Q: What is the target?

A: It is SpoIIID, a transcriptional regulator of sporulation from Clostridia, possibly just one domain of it. The binder is a nanobody.

Q: These are the starting sequences, each numbered sequentially rather than by an antibody scheme.

Target: MKGLPEERTIRLAQYMIEQKATVRQTAARFGISKSTVHKDITTRLQKLNTELYERVQTVLQVNKRERHIRGGRATQAKYRAEAAQRRGEK

Binder: QVQLVESGGGLVQAGGSLRLSCAASGYTNRIFGNGWFRQAPGKEREGVAAMNRGGTLTLYADSVKGRFTISRDKGKNTVYLQMDSLKPEDTATYYCAAWTKEPGGGVEEHWGQGTQVTVSS

Structure prediction before any mutation:
């Protein structure tokens, strides 16, 4: 019987897809470390459900390159505005 | 190794439409997702649309939602961006991207050379 890590992995993945969440946002929401989230959604998820893995990884690549593609997330928009203001960037 | 070639750009009047294509070759079965990005002169490259390989997840920038549609033809390894109701603000070089899962556990990002879209008012 598979234990908590596999169940957690599915919950993290669903949350990330639904909310277009970053690893950091997901870690904060679930009260676990960023490294635990990353291991779950890379190594574990790939073995558990390839289709779900591909969706989550697509969200992550978009978030990595992002500013305009994810839709409005207040936390991330706020962070980008502060960074742009600090460096005079857009 | 994956190679991407964009096509379908051009000059179009505001309100018009274009369909961009991105043909992939090489180790295309490692691709788990695709995206379209654009870069206007003097601006940073920005994301426009993305989709996973299965097409069950699509993502759009707010500025293009409802006007642009990402799609793919699995049989031909081609990803499309249908651009409707074009505005001068959509003028940019459009790049396609592919993301691959590498045997070592990493992700690689592959880019095409870009195709110019110019929207005149």
């Amino acid at each position: 019987m598979k234990g908590l890590p596999e169940e957690r992995t599915i919950r993290l993945a669903q949350y990330m897809i639904e909310q277009k969440a970053t690893v950091r946002q997901t870690a904060a929401r679930f009260g676990i470390s960023k490294s635990t989230v990353h291991k779950d959604i890379t190594t574990r998820l790939q073995k558990l459900n390839t289709e779900l893995y591909e969706r989550v990884q697509t969200v992550l690549q978009v978030n990595k390159r992002e500013r305009h593609i994810r839709g409005g997330r207040a936390t991330q928009a706020k962070y980008r505005a502060e960074a742009a203001q600090r460096r005079g960037e857009k | 190794q994956v190679q991407l070639v964009e096509s379908g750009g051009g000059l179009v009047q505001a309100g018009g439409s274009l369909r961009l294509s991105c043909a992939a070759s090489g180790y295309t079965n490692r691709i788990f997702g695709n995206g379209w990005f654009r870069q206007a002169p003097g601006k940073e490259r920005e994301g426009v649309a993305a989709m996973n390989r299965g097409g069950t997840l699509t993502l759009y920038a707010d500025s293009v939602k409802g006007r642009f549609t990402i799609s793919r033809d699995k049989g031909k390894n081609t990803v499309y961006l249908q651009m409707d109701s074009l505005k001068p603000e959509d003028t940019a070089t459009y790049y396609c991207a592919a993301w691959t899962k590498e045997p070592g556990g990493g992700v690689e990002e592959h880019w095409g050379q870009g195709t110019q879209v110019t929207v005149s008012s």

Where do they meet?

A: On a mostly helical surface of the target, where the charged E51, E54, R55 and R65 mix with the polar Q57 and Q61 and the hydrophobic V59 and V62. All structures and effects on binding here are computed judgments about a modelled interface, not measurements.

Q: Is the F32H, R53G, L59F variant predicted to weaken or strengthen the association?

A: To weaken it greatly. In the starting design, our baseline, the binder's F32 lies against the target's E54, Q57 and Q61, R53 against E54, and L59 against K20, V59 and V62. The variant has no reliable pose. A rigid ring may fit the valine patch less well than leucine, but the changes cannot be separated.

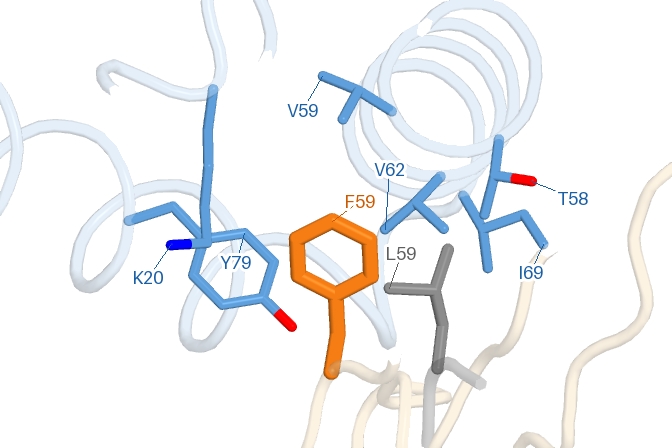
L59F near the target's K20, V59 and V62, with the old side chain gray, the new one orange and target residues blue. These views use one predicted model apiece and draw its polar contacts as dashes; the text follows the consensus of the predictions, so the two can differ.

Q: Might the G33S, N52L, R53Y variant be expected to bind more poorly?

A: Yes, poorer binding is expected. The binder shifts, and its S33 gains a hydrogen bond to the target's T58. However, L52 cannot make the hydrogen bond that N52 gives the target's E51, and Y53 loses steady contact. The binder's L59 also leaves V62. These losses probably outweigh the new bond and some fresh packing elsewhere.

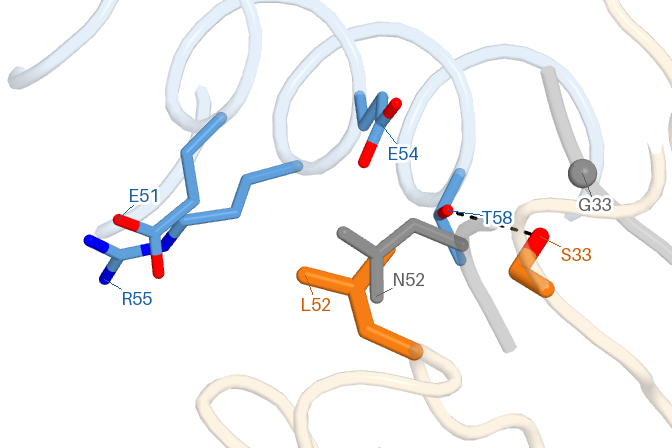
N52L and G33S with the target's E51, E54, R55 and T58.

Q: After F32T, R53I and L57F, does the modelled binder bind more or less avidly?

A: Apparently neither, so the baseline stays. In CDR2, F57 extends leucine's contact with the target's R55 to I17, T58 and V59, while I53 still rests on E54. CDR3 gains backbone hydrogen bonds to the target's T43 and Y53. In CDR1, though, the small T32 only grazes the surface, so gains and losses may cancel.

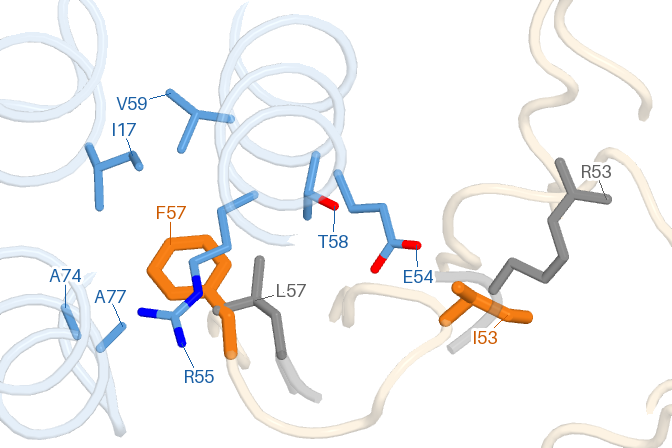
L57F and R53I with the target's I17, E54, R55, T58 and V59.

Q: Is A50S, R53G, L59H predicted to enhance binding?

A: No, to reduce it, and no dependable pose emerges. The binder's A50 lies just within reach of the target's T58 and V62, and L59 covers V59 and V62. Polar replacements plausibly suit this greasy patch poorly, while glycine removes the side chain that meets E54.

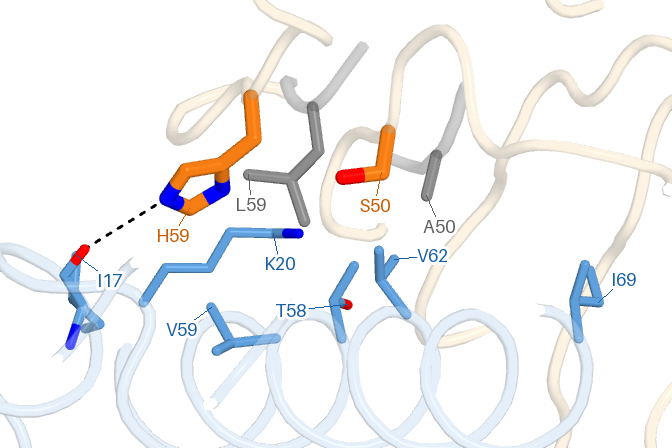
L59H and A50S with the target's K20, T58, V59 and V62.

Q: Should G33Y, A50V, V107Q weaken or strengthen the association?

A: It should weaken it sharply. The binder's G33 and A50 both skim the target's T58, so larger side chains may crowd the helix. Glutamine also replaces the compact V107 that sits against Q61. With the variant's placement uncertain, crowding is only an inference.

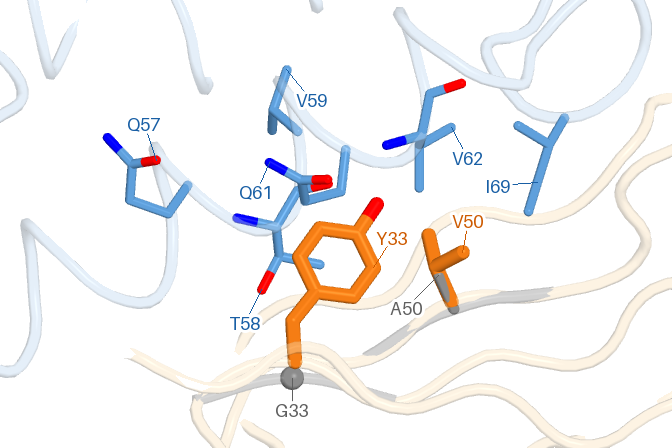
G33Y and A50V near the target's T58, Q61 and V62, with the variant laid onto the baseline pose.

Q: Might G54A, T56I, L57Y be expected to bind more poorly?

A: Yes, the prediction is poorer, with no settled pose. In CDR2, G54 brushes the target's E54, T56 hydrogen-bonds to E51 and L57 leans on R55. Isoleucine lacks threonine's hydroxyl, so losing the E51 bond is one likely cost.

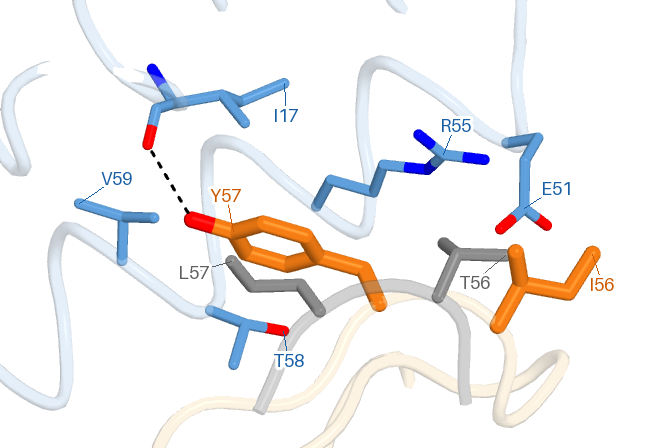
L57Y and T56I with the target's I17, E51, R55 and V59.

Q: After F32G, N52Y and E109L, is binding predicted to be more or less avid?

A: Far less avid. Glycine removes the binder's F32 ring from the helix, tyrosine puts bulk where N52 bonds to the target's E51, and leucine cannot form E109's salt bridge with the target's R65. Any of these could explain why no convincing pose is found.

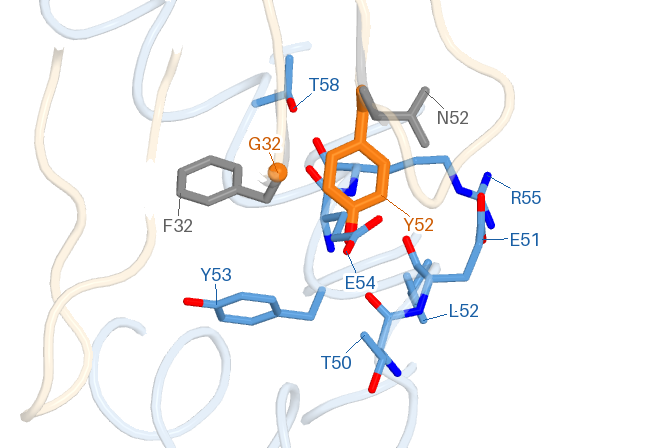
N52Y and F32G near the target's E51, E54 and R55, with the variant laid onto the baseline pose.

Q: Does F32T, L57Y, W99H enhance the computed binding?

A: No, it reduces it greatly and leaves the pose unresolved. In CDR3, W99 lays a broad ring on the target's Q61, and histidine offers less surface. F32T appeared earlier without a net penalty, so suspicion leans toward W99H or the added ring and hydroxyl of L57Y beside the target's R55.

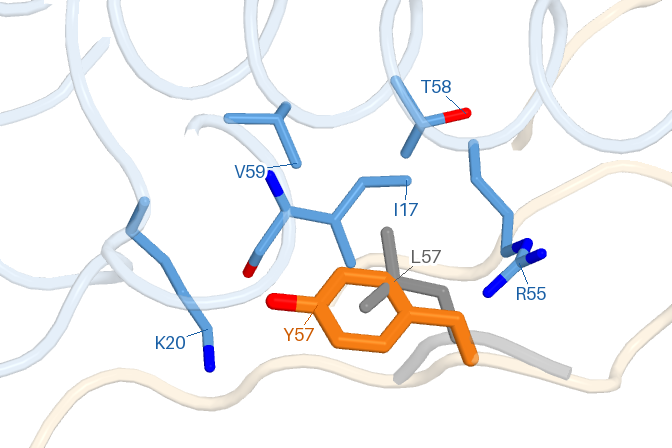
L57Y near the target's I17, R55 and V59, with the variant laid onto the baseline pose.

Q: Is N52L, R53L, T56I predicted to weaken or strengthen the association?

A: To weaken it severely, with no trustworthy pose. The binder's N52 and T56 both donate hydrogen bonds to the target's E51, and R53 lies against E54. Making them all hydrocarbon probably leaves this acidic patch without polar partners.

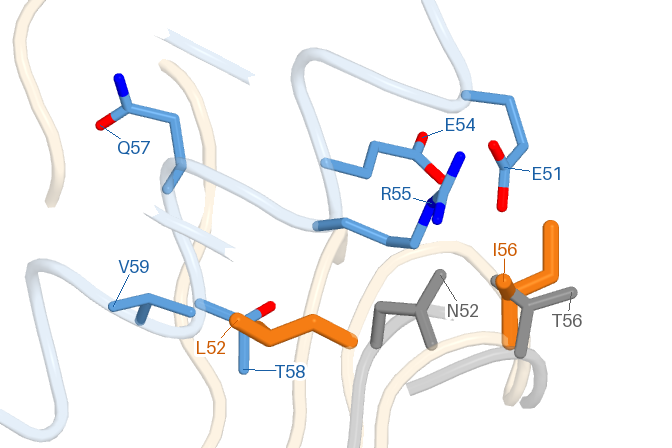
T56I and N52L near the target's E51, E54 and R55, with the variant laid onto the baseline pose.

Q: Might F32V, K101R, G106N be expected to bind more poorly?

A: No, it should bind better, and it becomes the baseline. The pose shifts, with V32 now against the target's Y53 and E54, and R101 keeping lysine's contacts with Q46 and Y53. Where G106 made no steady contact, N106 hydrogen-bonds to the target's H38. The binder's G105 backbone also bonds to Y53, and V107 reaches Q57. A better-seated CDR3 may explain the gain.

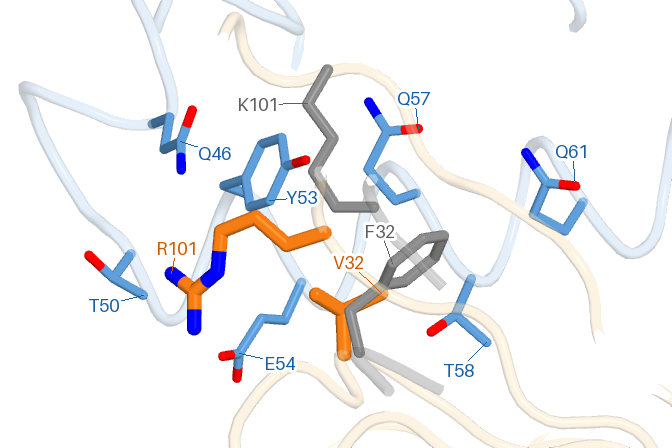
F32V and K101R with the target's Q46, Y53, E54 and Q57.

Q: After N29S, T100V and N106G, does the modelled binder bind more or less avidly?

A: Binding looks about the same, and the baseline is kept. Binder positions 29 and 100 make no steady contact before or after. G106 gives up the bond to the target's H38 but bonds to Y53 through its backbone, while L57 and W99 pick up T58. The H38 bond therefore seems replaceable.

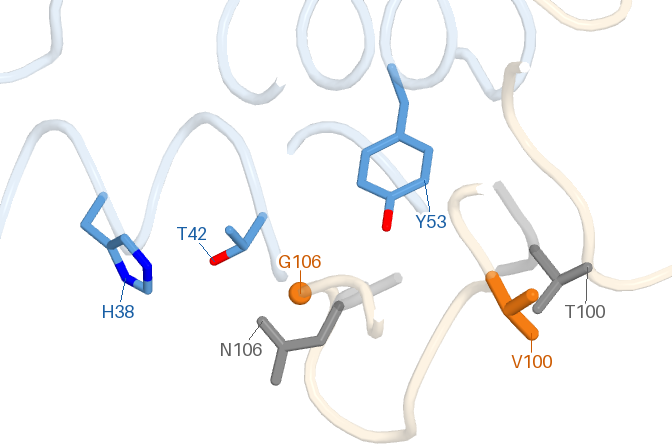
N106G and T100V with the target's H38, T42 and Y53.

Q: Is A50I, G104A, G105Y expected to enhance binding?

A: No, to reduce it greatly, with no clear pose. The binder's G104 and G105 backbones bond to the target's T43 and Y53. Tyrosine at 105 may disturb that turn, and isoleucine at 50 may crowd T58 and V62.

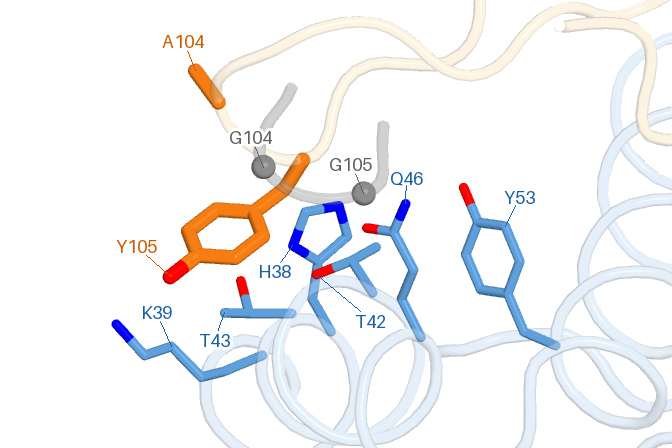
G105Y and G104A near the target's T43, Q46 and Y53, with the variant laid onto the baseline pose.

Q: Should R53K, W99H, G104N weaken or strengthen the association?

A: It should weaken it greatly, and the pose is again uncertain. Lysine keeps the positive charge beside the target's E54, and asparagine could in principle keep the backbone bond to T43. Shrinking the ring against Q61 is a recurring suspect, though not isolated.

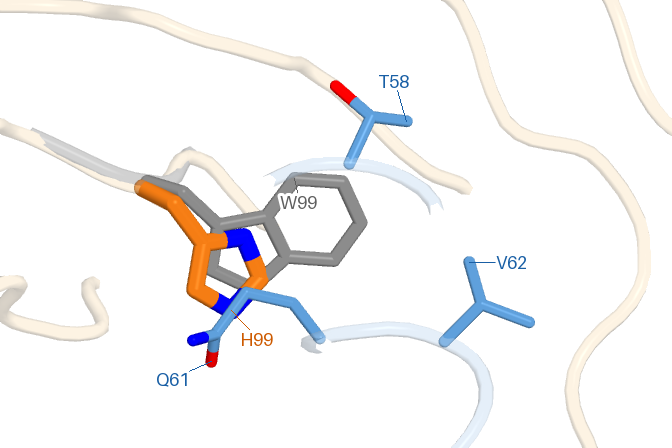
W99H near the target's T58, Q61 and V62, with the variant laid onto the baseline pose.

Q: Might V32I, L59K, W99F be expected to bind more poorly?

A: Yes, much poorer binding is expected. The binder's K59 loses leucine's contacts with the target's V59 and V62, touching only the like-charged K20. I32 trades the target's Y53 for Q57. F99 keeps Q61 and adds T58, and L57 gains I17 and V59, but lost hydrophobic packing at binder position 59 plausibly dominates.

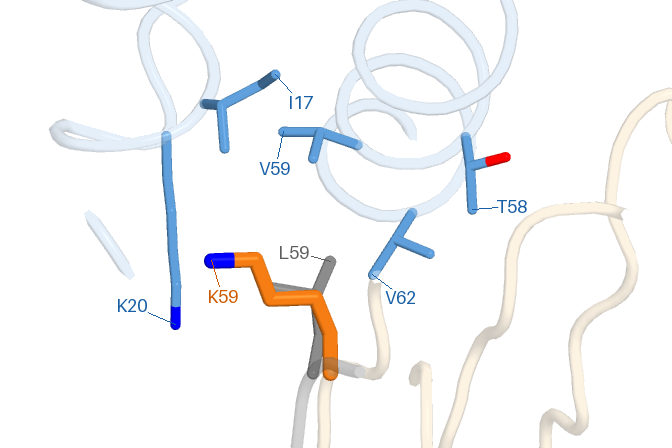
L59K with the target's I17, K20, V59 and V62.

Q: After M51A, G54T and V107L, is binding predicted to be more or less avid?

A: Less avid. Binder positions 51 and 54 remain marginal contacts, and L107 meets the target's Q57 and Q61 as valine does. Yet CDR3 loses the bonds from G105 to the target's Y53 and from N106 to H38. The longer leucine may nudge the loop out of place.

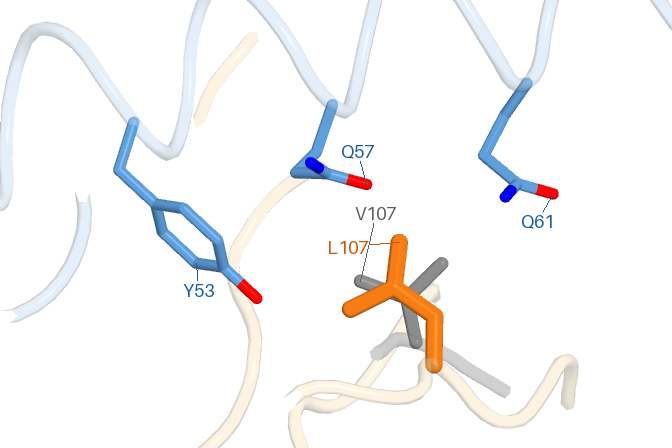
V107L with the target's Y53, Q57 and Q61.

Q: Does E102F, P103S, G104D enhance the computed binding?

A: Yes, and it becomes the baseline. The binder's F102, like the glutamate before it, only grazes the target's Q46, and D104 keeps the backbone bond to T43. S103 adds a backbone hydrogen bond to Q46 where proline had no steady contact. Replacing proline frees an amide and loosens the backbone, which may help, though no single change can be credited.

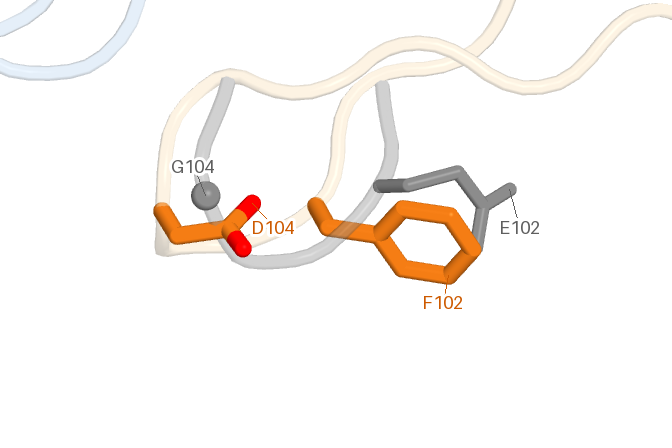
G104D and E102F, with no target residue close enough to be drawn.

Q: Which design is best overall?

A: The one carrying F32V, K101R, E102F, P103S, G104D and G106N. It is predicted to bind far better than the start, with moderate confidence in its interface.

Final binder: QVQLVESGGGLVQAGGSLRLSCAASGYTNRIVGNGWFRQAPGKEREGVAAMNRGGTLTLYADSVKGRFTISRDKGKNTVYLQMDSLKPEDTATYYCAAWTRFSDGNVEEHWGQGTQVTVSS

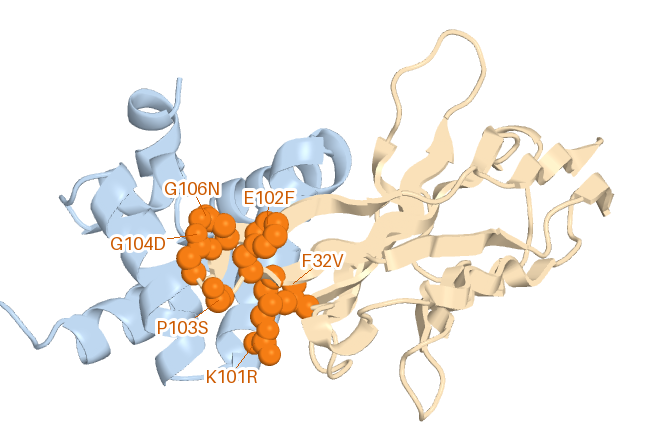
The whole final complex, with the target pale blue, the binder pale orange and side chains that differ from the start as orange spheres.

Q: What does this target want from a binder?

A: The predictions favor hydrogen-bond donors at binder positions 52 and 56 for the target's E51, and leucine at 59 over V59 and V62. They favor keeping W99 and V107 against Q61 and the acidic E109 opposite R65, with valine at 32 against the target's Y53 and E54. CDR3 does best when its backbone at 103 to 105 can bond to the target's Q46, T43 and Y53.

Because changes come in groups, the warnings are inferences. The predictions argue against bulk at binder positions 33, 50 and 105, a smaller ring at 99, polar or aromatic replacements for L59, and hydrophobic side chains in place of the donors facing E51.